# Side-chain recognition between a minibinder and a beta-D-galactosidase

The target was a beta-D-galactosidase from Selenomonadaceae.

Target sequence: MVLGKIKEVSSGFTKFPEAIRKALFFLAEHNFNEMKDGTYPIDGKNSYAILQRYTTRLPESGKPEAHRQYVDIQYMVRGQEELGWCPLNPELIEVAPYDIDKDIVFYERLVPGSSVVLDEGTFAVLYPADVHRPCGSLDGKLAPVTKVVVKIAVDYIK

Starting minibinder sequence: MESEAERALRRVLEVLESLTPEERERAFFDPDFAEDLAEGIIERYGEEFARAFIEAEERGLISDPDYDYYRDQISFFYSALKELLERR

Every structure and binding outcome described here was predicted by computation, and nothing was measured.

## Helices 2 and 4 against the target's strands

The first design carried F28->D in binder helix 2. In the starting sequence, which served as the initial reference, F28 lay against target T39, Y48 and I50 and made a backbone hydrogen bond to T39. The design ranked far worse and was dropped. The model could not place it reliably on the target, probably because a short, charged side chain could not replace a ring on this largely nonpolar patch.

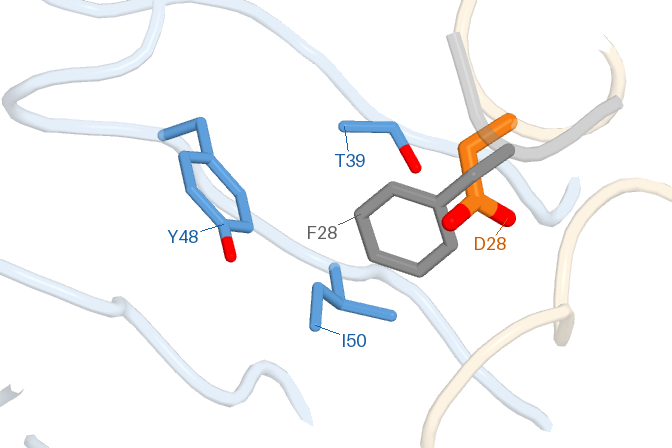
F28->D laid onto the starting pose, with the old side chain gray, the new one orange and target T39, Y48 and I50 blue. Each close-up shows one of several predicted models, with close polar atoms joined by dashes; the text follows the consensus of the predictions, so the two can differ.

In helix 4, E57->K replaced a glutamate that only grazed target Y54 and T55. The modelled interaction became much stronger, and this design became the reference. Binder K57 formed a salt bridge with target D37 and a hydrogen bond to the backbone of R53, while several contacts shifted elsewhere. Either the new bonds or the removal of a negative charge near D37 could have been responsible.

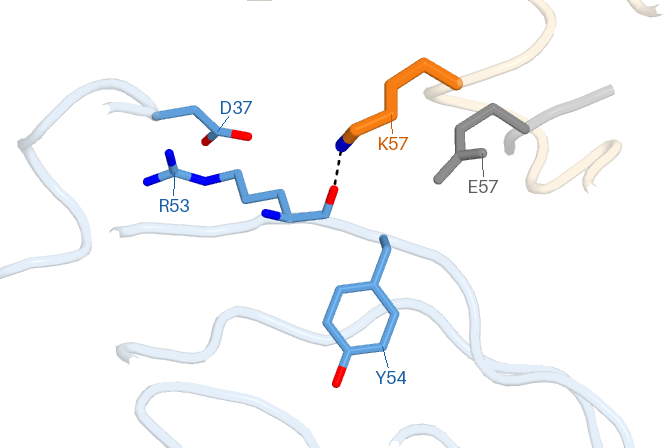
E57->K with target D37, R53 and Y54.

The next design combined F29->W, I62->R, P65->L and D72->E. Binder F29 had rested on target T39, K45 and Y48, and D72 had touched I50 and hydrogen-bonded to Q52, whereas I62 and P65 had no lasting partners. The result was a predicted gain, and all four edits were carried forward.

W29 extended its contacts to target P41, and L65 settled against K63 and F106. R62 bonded to the backbone of target T55 and lay against R57 despite their like charges. E72 kept the I50 contact but lost the bond to Q52. Broader packing may have helped, though this design could not assign credit to any one edit.

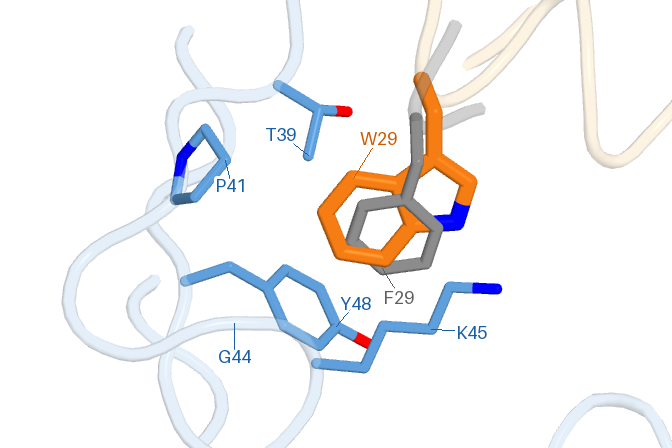
F29->W with target T39, P41, G44, K45 and Y48.

## The binder's loop and the surrounding helices

S63->P altered a binder loop residue with no stable contact to the target. The ranking stayed about level, and serine was retained. Proline found no partner either, and the loop apparently tolerated its more restricted backbone.

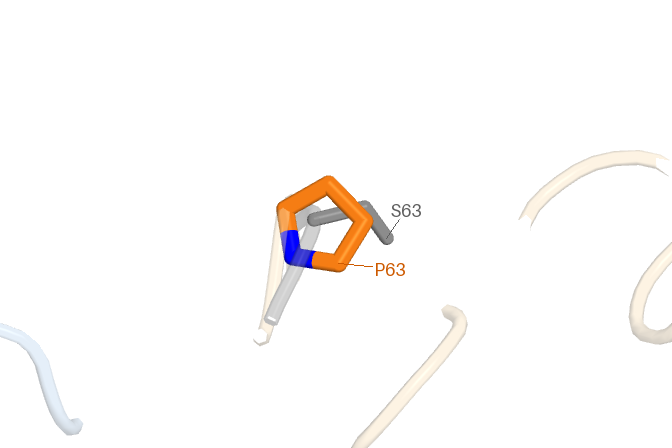
S63->P, with no target residue near enough to draw.

F28->W, W29->Q, R62->Q and E72->H were introduced together. The binder's rings at 28 and 29 had jointly covered target T39, P41, K45, Y48 and I50, while R62 met T55 and R57, and E72 met I50. This design was much less likely to bind, by the model, and was set aside.

W28 retained only target I50, Q29 scarcely reached T39, and binder E25 lost its salt bridge to K45. By contrast, Q62 kept both target partners and H72 added a hydrogen bond to Q52. Disruption of the aromatic patch was thus the likeliest cause, although no edit was isolated.

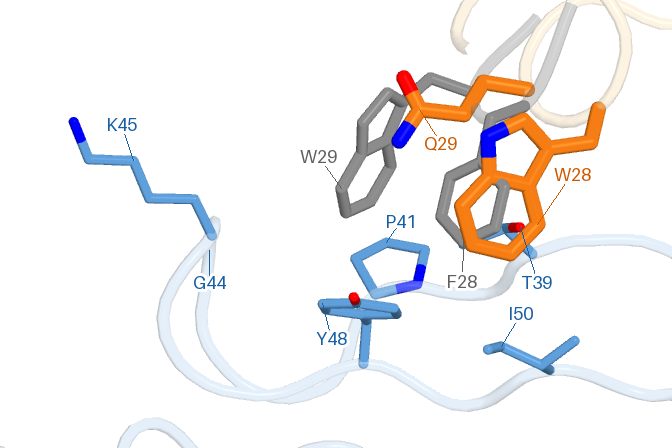
F28->W and W29->Q with target T39, P41, G44, K45, Y48 and I50.

In helix 5, D66->R reversed the charge of a binder residue that had no regular target partner. The edit was expected to enhance affinity and entered the reference. R66 also made no persistent contact, so the contacts did not explain the gain.

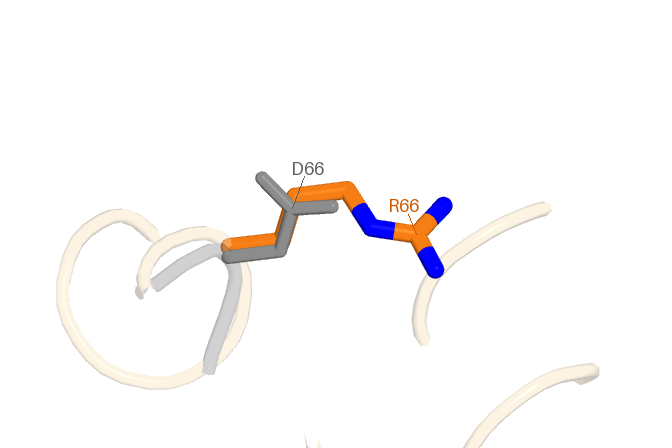
D66->R, with no target residue within drawing distance.

With K57->L, the binder gave up a lysine that now hydrogen-bonded to the backbone of target R53 but no longer bridged to D37. Predicted binding was essentially unchanged, and lysine stayed. Leucine only brushed target T55. Since it served about as well, the earlier gain at this position probably owed more to removing glutamate than to the bonds lysine made.

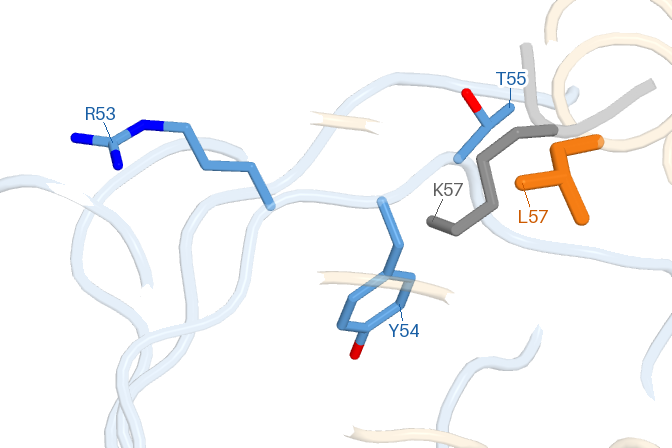
K57->L with target R53, Y54 and T55.

Another design joined E25->D, W29->Q, G60->Y and R62->E. Binder E25 had paired with target K45, W29 had covered T39, P41, K45 and Y48, and G60 had skimmed T55. R62 had leaned on target R57 and bonded to the backbone of S61. A large predicted loss followed, leaving the reference in place.

Of the new residues, only Q29 kept even a marginal contact, with target T39. Binder K57 and S75 also lost hydrogen bonds to R53 and D37, respectively. W29->Q had now appeared in two much lower-ranked designs, which suggested that the ring mattered without proving it.

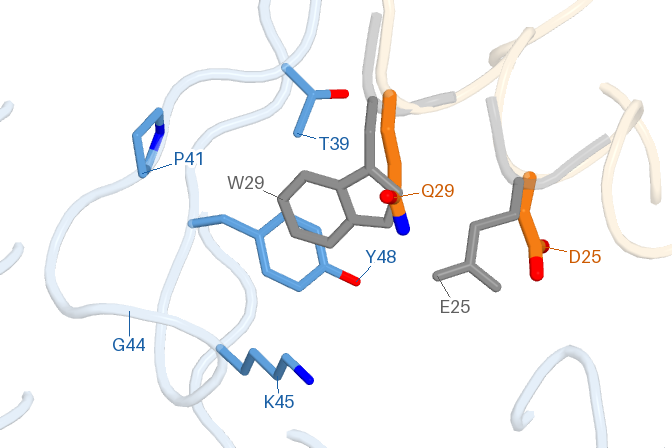
W29->Q and E25->D with target T39, P41, G44, K45 and Y48.

E6->R changed a glutamate in binder helix 1 that did not engage the target. The design ranked much as the reference did and was not adopted. R6 likewise stayed out of the interface, suggesting that added positive charge was not useful everywhere on the binder.

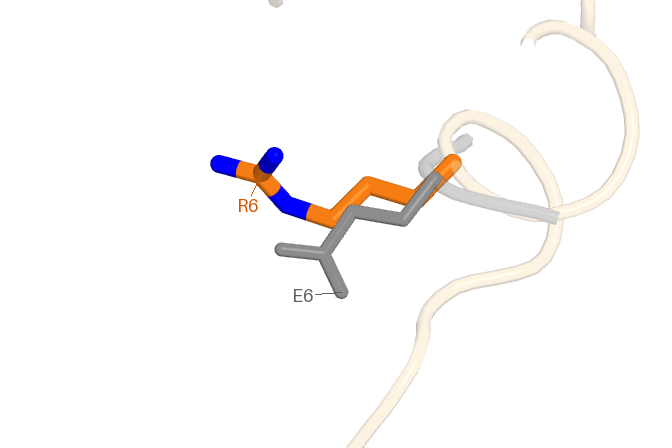
E6->R, with no target residue close enough to show.

R62->I restored the binder's original loop residue, replacing the arginine that contacted target R57 and the backbone of S61. The modelled interaction weakened, so arginine was kept. Isoleucine made only glancing contact with R57. This single edit showed that R62 contributed to the prediction, plausibly because its reach and hydrogen bonding outweighed the repulsion between two arginines.

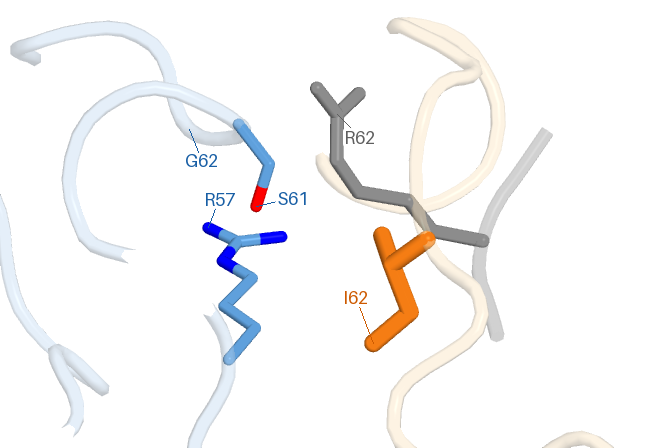
R62->I with target R57, S61 and G62.

## Polar contacts around target K36, D37 and K45

In helix 5, S75->E replaced a serine that sat against target Q52 and hydrogen-bonded to D37 and the backbone of R53. The edit was expected to reduce affinity sharply and was discarded. E75 lay against target Q52 and Y54 but made neither bond. A carboxylate cannot donate a hydrogen bond as a hydroxyl can, and its charge probably suited the neighbourhood of D37 poorly.

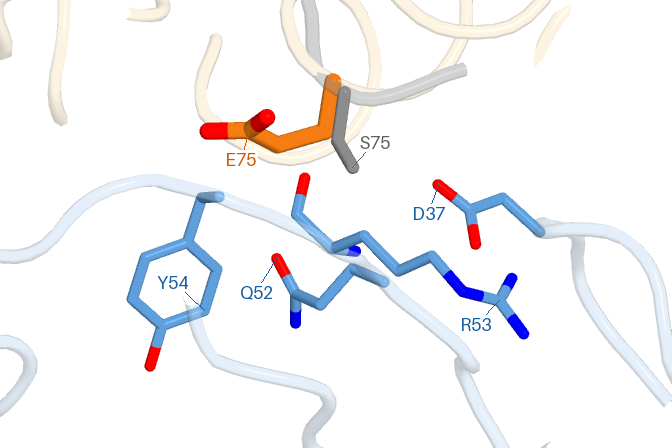
S75->E with target D37, Q52, R53 and Y54.

E25->D, this time alone, shortened the binder side chain that formed a salt bridge with target K45. There was no clear predicted gain or loss, and E25 remained. Aspartate hardly reached the lysine, so the bridge appeared to contribute little, as is common for ion pairs exposed to water.

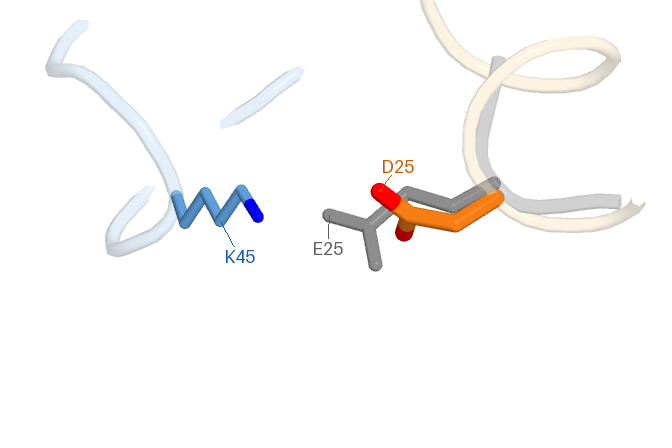
E25->D with target K45.

Toward the end of helix 5, E83->L replaced a glutamate that was only lightly in touch with target K36 in the reference. By the model, binding was about as likely as before, and the edit was not kept. Leucine made similarly faint contact, implying that little depended on the charge at this position.

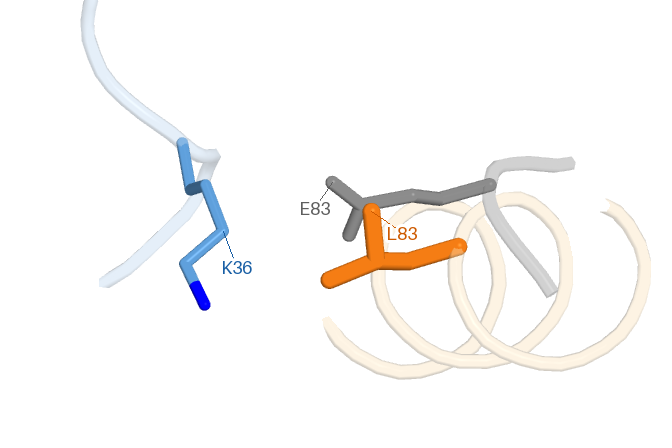
E83->L with target K36.

## Helix 5 over target I50, and the adjoining loop

E72->Y put an aromatic ring where the binder's glutamate had rested on target I50. The design ranked better and became the reference. Y72 spanned both I50 and Q52. Its ring probably covered this strand surface more fully, while also sparing the nonpolar I50 a charged neighbour.

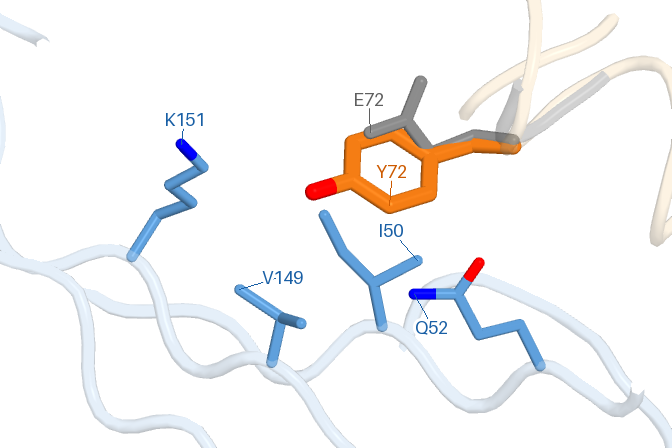
E72->Y with target I50, Q52, V149 and K151.

G60->L, S63->N, Y72->W and S75->H came in one design. Binder G60 had grazed target T55, S63 had been free of steady contacts, Y72 had covered I50 and Q52, and S75 had engaged D37, Q52 and R53. The modelled interaction was far weaker, and none of the edits was retained.

W72 reached target V149 as well, and H75 kept D37 and Q52 but lost the bond to the R53 backbone. L60 had no stable partner, and N63 just brushed target S61. Binder K57 and E58 also lost their hydrogen bonds to R53 and T55. The bulkier residues may have shifted the binder along this strand, but their separate effects were unresolved.

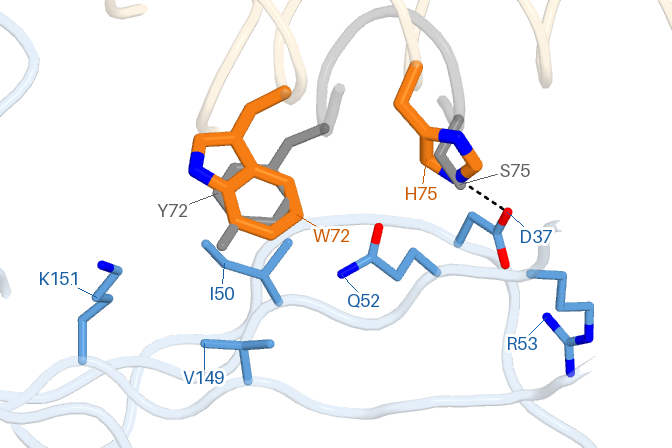
S75->H and Y72->W with target D37, I50, Q52, R53, V149 and K151.

F76->K exchanged a binder ring nestled against target D37, G38 and I50 for a flexible, charged side chain. The predicted loss was large, and phenylalanine stayed. K76 touched G38 and hydrogen-bonded to T39, but no longer met I50 or D37. The new polar bond apparently could not compensate for the lost packing.

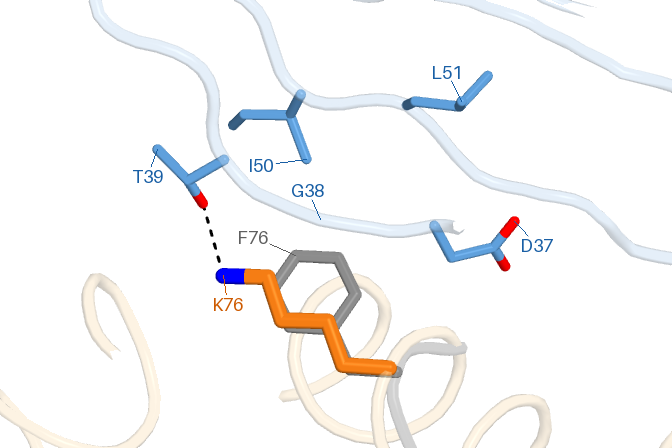
F76->K with target D37, G38, T39, I50 and L51.

A further design carried E58->S, Y70->W, Y72->W and F76->N. Binder E58 had made a backbone hydrogen bond to target T55, Y70 had touched K102, Y72 had lain over I50 and Q52, and F76 over D37, G38 and I50. It ranked far below the reference and was dropped.

S58, W70 and W72 preserved their predecessors' contacts. N76 traded the ring's packing for a bond to the backbone of target T39, and binder S75 lost its hydrogen bonds. Removal of F76 was the leading suspect, in keeping with the lysine result, although W72 could also have contributed.

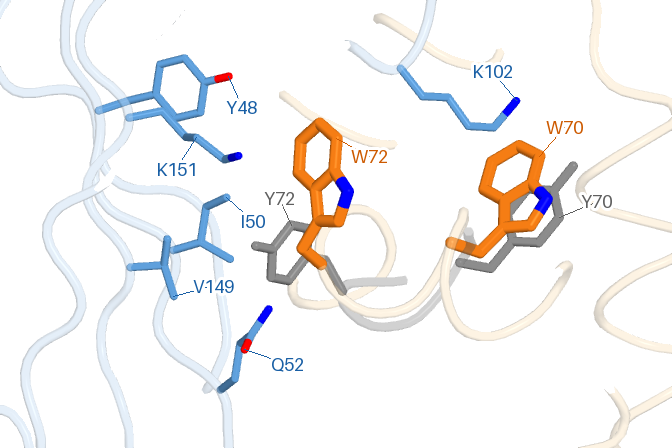
Y72->W and Y70->W with target Y48, I50, Q52, K102, V149 and K151.

S63->W placed a large ring in the binder loop, where serine had no consistent target contact. Predicted affinity hardly moved, and the reference stood. Tryptophan also failed to engage the target. As with proline, the side chain at this position seemed to matter little.

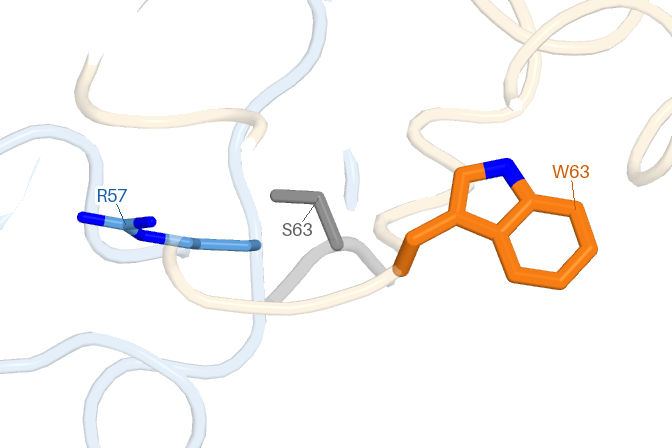
S63->W with target R57.

## The interface as a whole

The best design overall carried F29->W, E57->K, I62->R, P65->L, D66->R and D72->Y, the last reached by way of glutamate. It ranked far better than the starting design, and its interface was predicted with confidence.

Final sequence: MESEAERALRRVLEVLESLTPEERERAFWDPDFAEDLAEGIIERYGEEFARAFIEAKERGLRSDLRYDYYRYQISFFYSALKELLERR

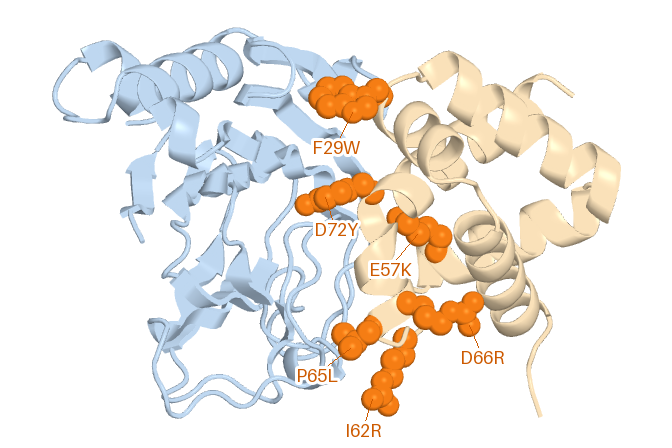
The whole final complex, with the target pale blue, the binder pale orange and the side chains that differ from the start as orange spheres.

The predictions favored aromatic coverage of the target surface around T39, Y48, I50 and Q52. The clearest evidence was for binder F28, Y72 and F76, each of which ranked above a charged alternative. W29, and L65 against target K63 and F106, were supported only by combined edits. Beside this core, the model preferred a small hydrogen-bond donor, serine, at binder position 75 and a long arginine at 62. It accepted lysine or leucine at 57 and favored arginine over aspartate at 66 for reasons the contacts left open.

The choices to avoid, by these predictions, were charged replacements for binder F28 or F76 and acidic residues at binder positions 57 and 75, near target D37. Enlarging the rings at 28 or 72 to tryptophan had no support, though it was never tested alone. Binder positions 6, 25, 63 and 83 tolerated the single edits tried, suggesting that peripheral salt bridges mattered less to modelled binding than well-fitted rings and the hydrogen bonds beside them.